Q: A phenylalanine offers its aromatic ring from a strand of ferrous iron transport protein A, from Desulfovibrionaceae. What does the site around it want from a minibinder?

The target sequence is: MSFRKTLRTVGAGENAFVVAVDAGWKARTRLESLGIIPGVEIDVLNNGGGPLIVSVGEGRIMVERGIAEKVLVA

The starting binder is: SKKLRKKRKKALKKAGKEAKKAHKDFESGKISFDENLAAGERFAEAYHKLAPPKRKASKSWLKALAEAIVEDPDLFDLLIRLQ

A model of the two together, with the target as the first chain:
Amino acid sequence: MSFRKTLRTVGAGENAFVVAVDAGWKARTRLESLGIIPGVEIDVLNNGGGPLIVSVGEGRIMVERGIAEKVLVA
Amino acid sequence: SKKLRKKRKKALKKAGKEAKKAHKDFESGKISFDENLAAGERFAEAYHKLAPPKRKASKSWLKALAEAIVEDPDLFDLLIRLQ
């Protein structure tokens, strides 16, 4: 229906607010344990076609592109 | 608690219905953009109360979500389903 913005589409040097994680319970729980939960801001450090490198709070984490597609942002 | 979460989810569903109505009313000219946005804001606040762990939502985050809801009326159905 409409195009939904996901973390995968956020370019390096940009940021986005996490709105939801549209994934199965296992993947959602893992992402949430890493701080990727509704209400947080993610800064994208690298998105050159491989896994995304992002900053969440004080930490850097690597997010596979398939998983990044499940993170809805605004 | 599970009882509080269930009450909050019910309130979220109600806010979603109100946001759907506001969107239709805005598209038909019955209400202003600001009235439509206010319904989106009420949904965003209800959604935030379900977000774990407990944290203060930034005003920027709430605004971004409210604006996203106004732009995409199907988004609230997805967000309700994911809770």
């Amino acid at each position: 229906m409409s195009f939904r913005k996901t973390l995968r589409t956020v370019g390096a040097g940009e940021n986005a607010f996490v709105v939801a994680v549209d994934a199965g319970w296992k993947a959602r729980t893992r992402l949430e344990s890493l701080g990727i939960i509704p209400g947080v801001e993610i800064d994208v450090l690298n998105n050159g076609g491989g896994p995304l490198i992002v900053s969440v709070g004080e930490g850097r984490i690597m997010v596979e592109r398939g998983i990044a597609e499940k993170v809805l942002v605004a | 608690s599970k009882k509080l979460r269930k009450k909050r989810k019910k309130a979220l569903k109600k806010a979603g219905k109100e946001a759907k109505k506001a969107h239709k009313d805005f598209e038909s000219g019955k209400i202003s953009f600001d009235e439509n946005l206010a319904a989106g804001e009420r949904f965003a606040e209800a959604y935030h109360k379900l977000a774990p762990p407990k944290r203060k939502a930034s005003k920027s985050w709430l605004k971004a979500l409210a604006e996203a809801i106004v732009e995409d009326p199907d988004l609230f159905d997805l967000l309700i389903r994911l809770q």

A: Comparing binder edits with the running best gives some clues. The structures are models, so every effect on binding is computed rather than measured.

Q: What does Y to M at position 47 do?

A: Predicted affinity falls. In the binder's second helix, Y47 rests against target V19 and hydrogen-bonds to its backbone. Methionine lacks both the ring and the hydroxyl, which may be why this design has no reliable placement. The start remains the running best.

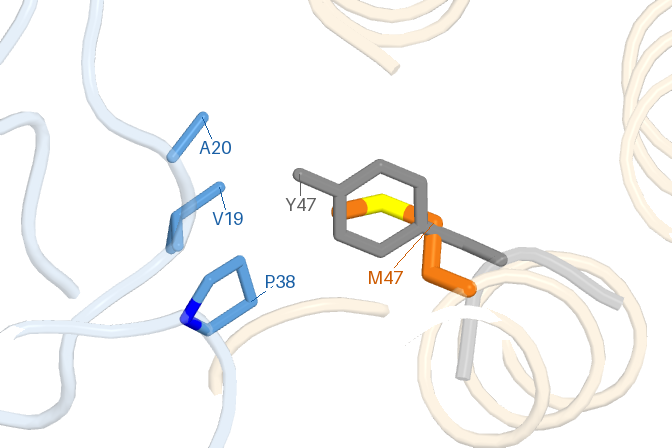
Y to M at position 47, with the old side chain gray, the new one orange, and target V19, A20 and P38 blue. Throughout, dashed lines are the polar contacts of just the one model drawn; the text follows the consensus of the predictions, so the two can differ.

Q: And R to K at position 55?

A: The design is predicted to bind worse, so arginine stays. From a binder loop, R55 only grazes target I37, P38 and V40. Lysine keeps the charge, yet the binding geometry becomes uncertain. Such light contacts don't explain the loss.

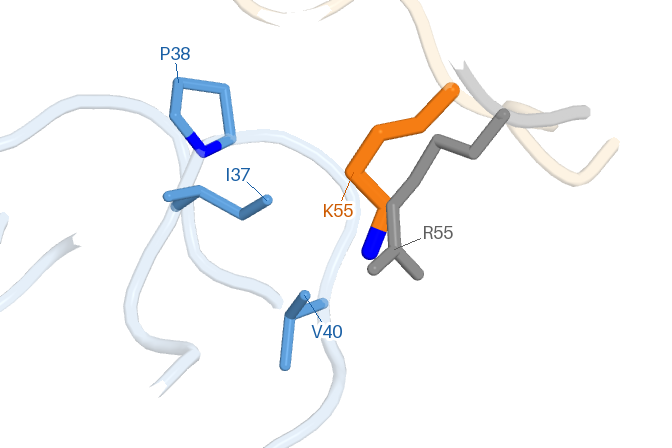
R to K at position 55, near target I37, P38 and V40.

Q: How about W to F at position 61?

A: Predicted binding is stronger, and this becomes the running best. Tryptophan, in the third helix, contacts target F17, P38 and G39 and hydrogen-bonds to the backbone of V18. Phenylalanine keeps only F17 and G39. The smaller ring may fit well enough to outweigh the lost bond.

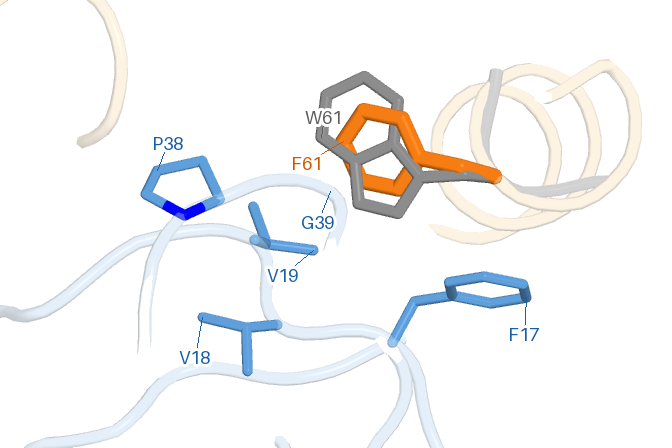
W to F at position 61, among target F17, V18, V19, P38 and G39.

Q: What comes of S to R at position 60?

A: Predicted affinity is about the same, and serine stays. Both residues lie against target F17, and arginine adds a salt bridge to target E41. Pairing charges near solvent often gains little, which could apply here.

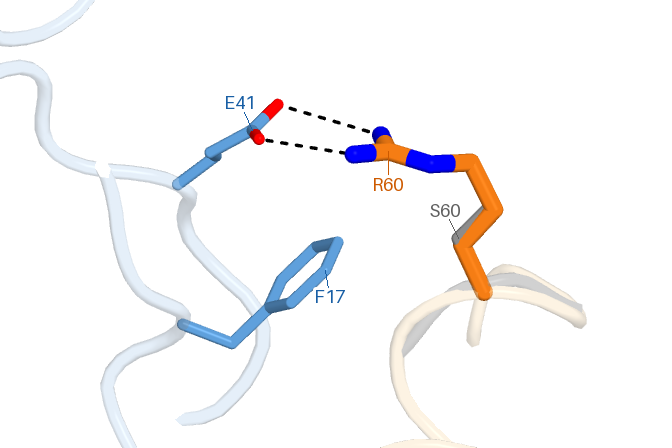
S to R at position 60, with target F17 and E41.

Q: What about L to A at position 79?

A: Predicted affinity falls sharply, so leucine is kept. L79 reaches from the binder's fourth helix to target V19, while the alanine design has no dependable bound model. A methyl group is probably too short to cover that hydrophobic surface.

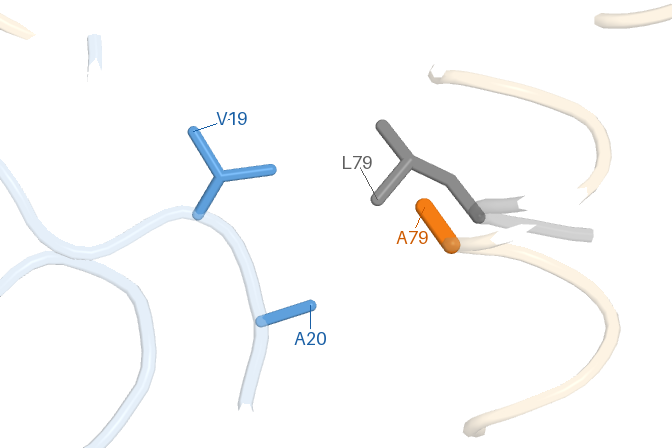
L to A at position 79, beside target V19 and A20.

Q: And P to V at position 52?

A: This design is predicted to bind far better and becomes the running best, carrying F61 with it. The loop proline has no lasting contact with the target, whereas valine settles against target P38. The gain could come from that contact or from releasing proline's constraint on the backbone.

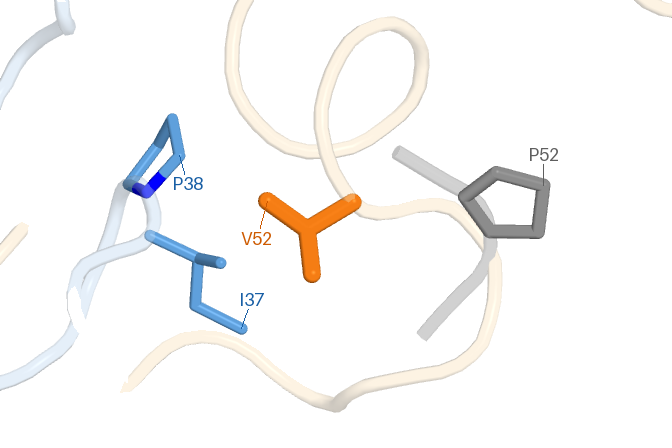
P to V at position 52, near target I37 and P38, with the old binder overlaid on the new pose.

Q: How does L to D at position 65 fare?

A: Predicted binding is much weaker, and the edit is dropped. L65, in the binder's third helix, presses on target V19. With aspartate, no convincing complex emerges, plausibly because burying a charge against a nonpolar side chain is costly.

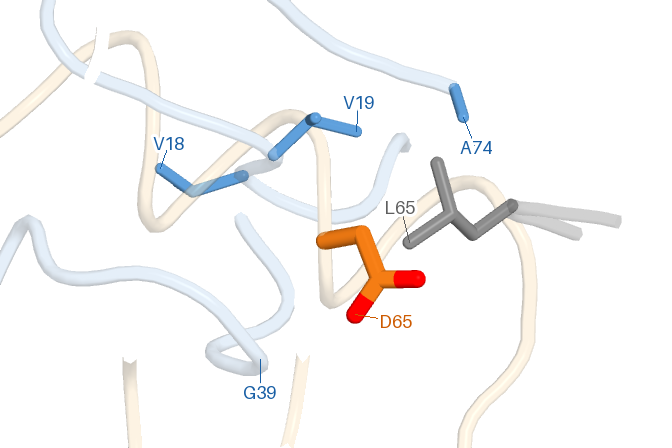
L to D at position 65, overlaid on the earlier design's pose, with target V18, V19, G39 and A74.

Q: What does F to V at position 76 do?

A: Predicted affinity rises, so V76 joins F61 and V52 in the running best. Neither residue at this fourth-helix position touches the target consistently, so contacts don't explain the gain. An effect on the binder's own packing is possible.

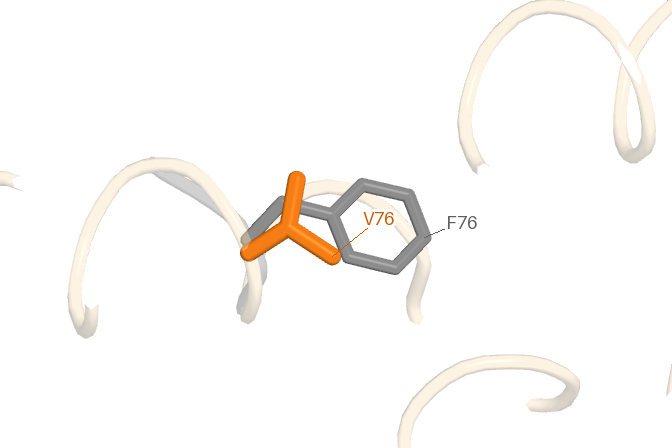
F to V at position 76, with no target residue close enough to draw.

Q: And D to E at position 72?

A: It scores about level with the running best, which keeps aspartate. In its loop, binder D72 lies against target S2 and F3. The longer glutamate retains the charge but meets only F3, suggesting that the S2 contact matters little.

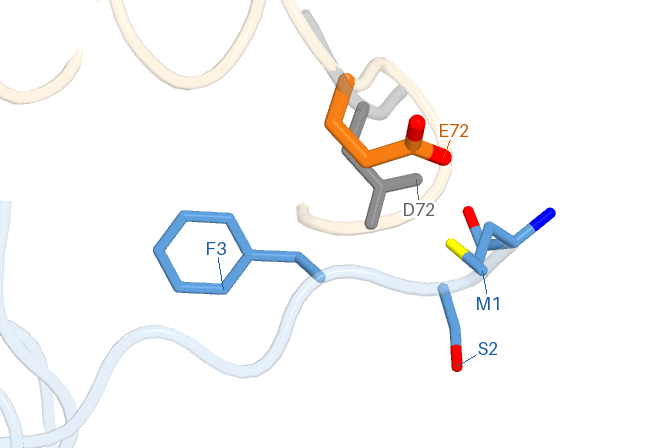
D to E at position 72, beside target M1, S2 and F3.

Q: What about F to L at position 61?

A: Predicted affinity is far lower, and phenylalanine stays. In the running best, F61 touches target V19 as well as F17 and G39. Leucine is also hydrophobic, but leaves the binder without a trustworthy placement. A flat ring may be needed to lie across F17 and the backbone at G39.

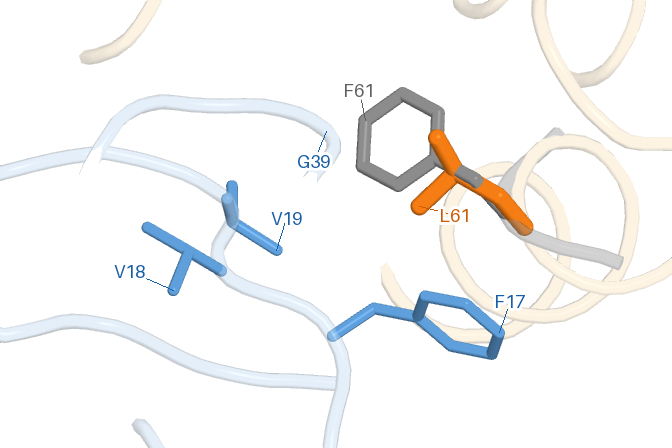
F to L at position 61, with target F17, V18, V19 and G39.

Q: And F to Y at position 61?

A: The design scores far below the running best and is set aside. Tyrosine still meets target F17 and G39 but loses V19. Its hydroxyl may be hard to accommodate here, shifting the ring.

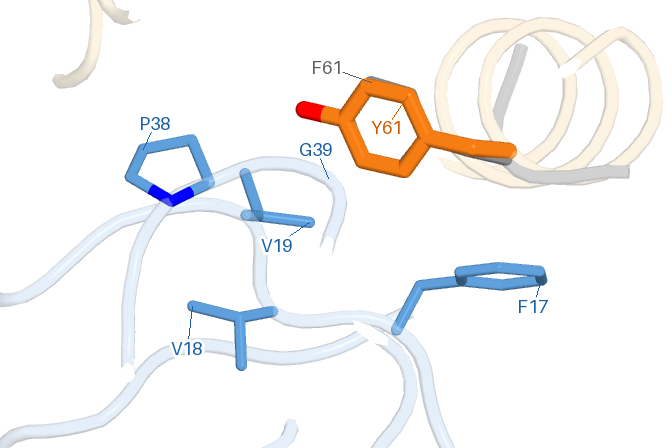
F to Y at position 61, among target F17, V18, V19, P38 and G39.

Q: What comes of D to N at position 72?

A: Predicted binding is essentially unchanged, so aspartate remains. Neutral asparagine keeps target F3 and gives up S2, so the charge seems dispensable. Binder F61 also loses target V19 here, which suggests that this contact alone cannot explain the tyrosine result.

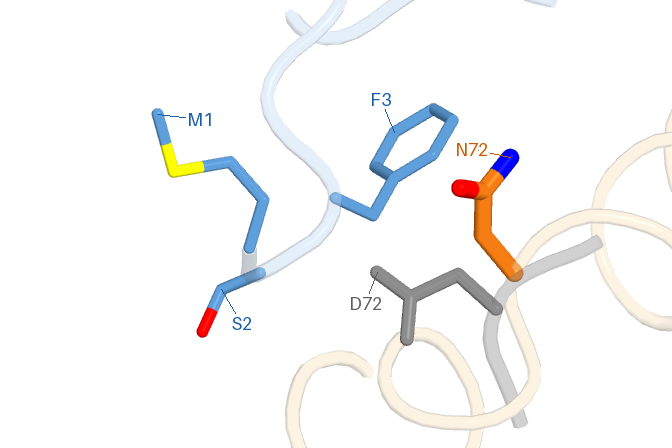
D to N at position 72, near target M1, S2 and F3.

Q: How about V to A at position 52?

A: Predicted affinity holds about steady, and valine is retained. Alanine only brushes target P38, where valine sits against it. The earlier gain at this position may therefore owe more to removing proline than to adding a contact.

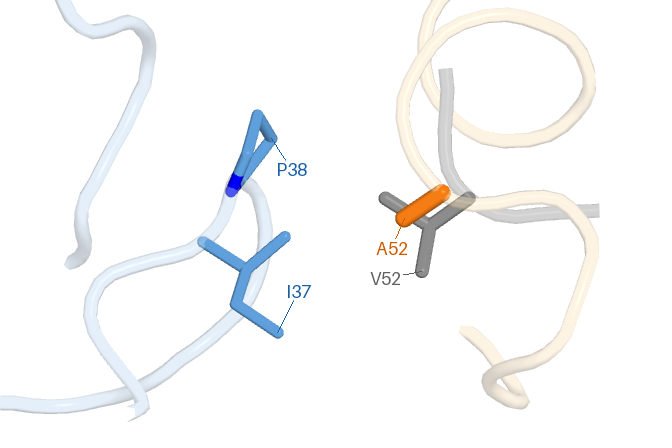
V to A at position 52, beside target I37 and P38.

Q: What does L to F at position 75 do?

A: The design is predicted to bind about as well, and leucine stays. In the binder's fourth helix, L75 makes no persistent target contact, while phenylalanine reaches target R4 and V19. The added contact brings no evident benefit.

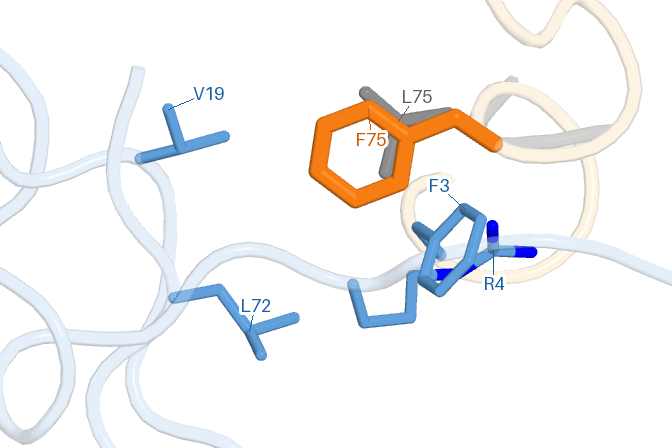
L to F at position 75, with target F3, R4, V19 and L72.

Q: And F to W at position 61, now alongside binder V52 and V76?

A: Predicted affinity is lower, so phenylalanine is kept. Tryptophan regains the hydrogen bond to the backbone of target V18 and touches F17 and G39, but misses V19. As before, the fit of the ring appears to count for more than that bond.

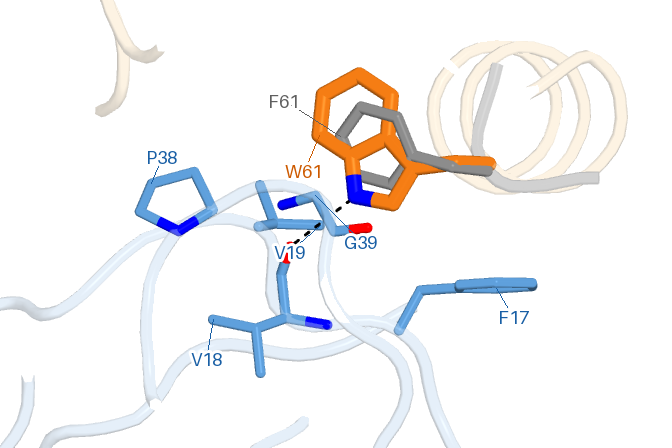
F to W at position 61, among target F17, V18, V19, P38 and G39.

Q: What about F to I at position 61?

A: Predicted binding is far weaker, and the running best stands. Phenylalanine's contacts with target F17, V19 and G39 give way to an uncertain arrangement. Isoleucine, like leucine, is branched and aliphatic, which supports the inference that this spot favors an aromatic face.

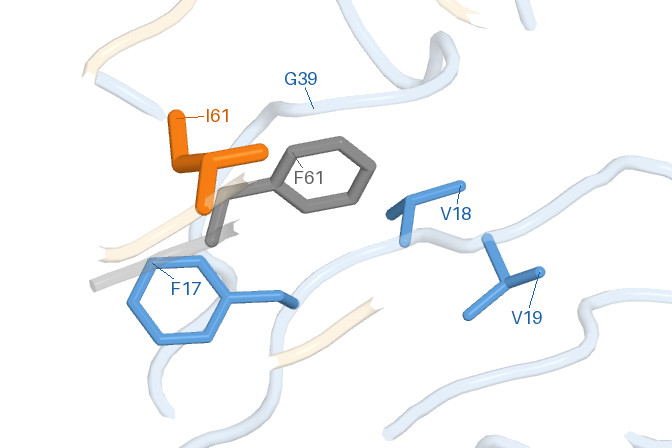
F to I at position 61, with target F17, V18, V19 and G39.

Q: How does A to I at position 51 fare?

A: It scores below the running best, so alanine stays. Both residues touch target P38 from the end of the second helix, but with isoleucine, binder R55 loses its contact with target I37. The extra bulk may displace the adjoining loop.

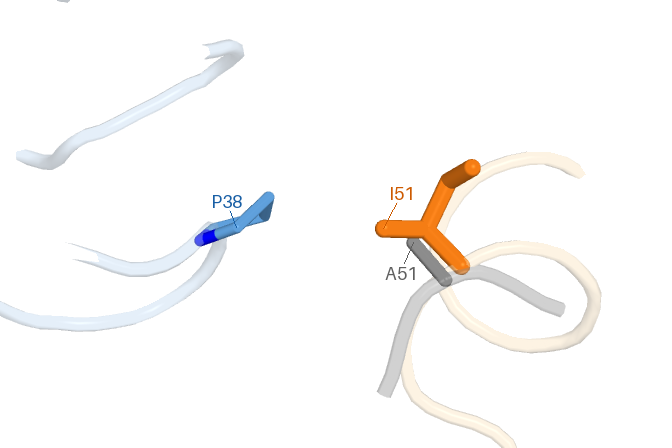
A to I at position 51, beside target P38.

Q: And L to Y at position 79?

A: Predicted affinity hardly moves, and leucine remains. Tyrosine covers target V19 as leucine does. Given the alanine result, this position seems to need bulk more than a particular shape.

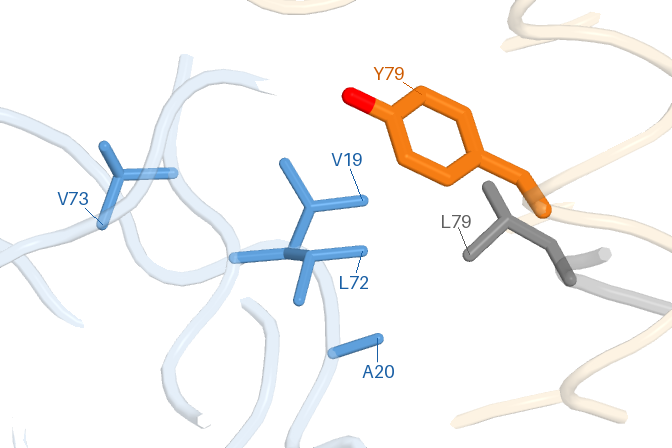
L to Y at position 79, near target V19, A20, L72 and V73.

Q: Which design is best overall?

A: The one combining W to F at position 61, P to V at position 52 and F to V at position 76. It is predicted to bind far better than the start, with a confidently modeled interface.

Its sequence is: SKKLRKKRKKALKKAGKEAKKAHKDFESGKISFDENLAAGERFAEAYHKLAVPKRKASKSFLKALAEAIVEDPDLVDLLIRLQ

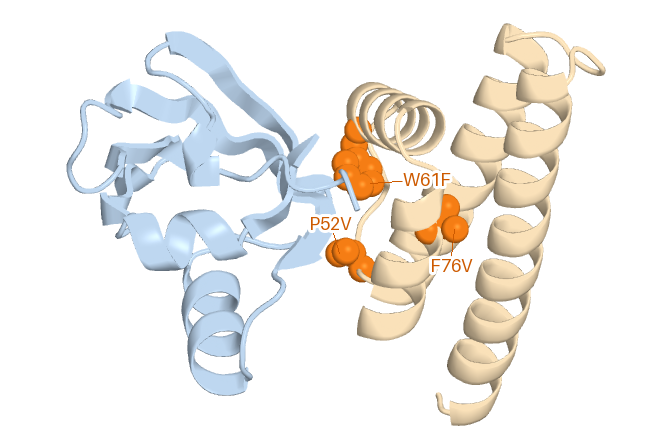
The whole final complex, with the target pale blue, the binder pale orange and side chains that differ from the start as orange spheres.

Q: So what does this target want from a binder?

A: The predictions favor hydrophobic cover over target F17, V19 and G39. On the binder, that means phenylalanine at 61, tyrosine at 47 with its bond to the target backbone, leucine at 65, and a large residue such as leucine or tyrosine at 79. Beside target P38, they favor a small alanine at 51 and valine or alanine at 52, with arginine at 55 nearby. Away from the interface, valine is preferred to phenylalanine at 76.

They disfavor leucine, isoleucine or tyrosine at 61, and tryptophan less severely, along with methionine at 47, isoleucine at 51, proline at 52, lysine at 55, aspartate at 65 and alanine at 79. Position 72 accepts several polar residues, while a salt bridge from 60 or extra packing from 75 leaves predicted affinity about where it is.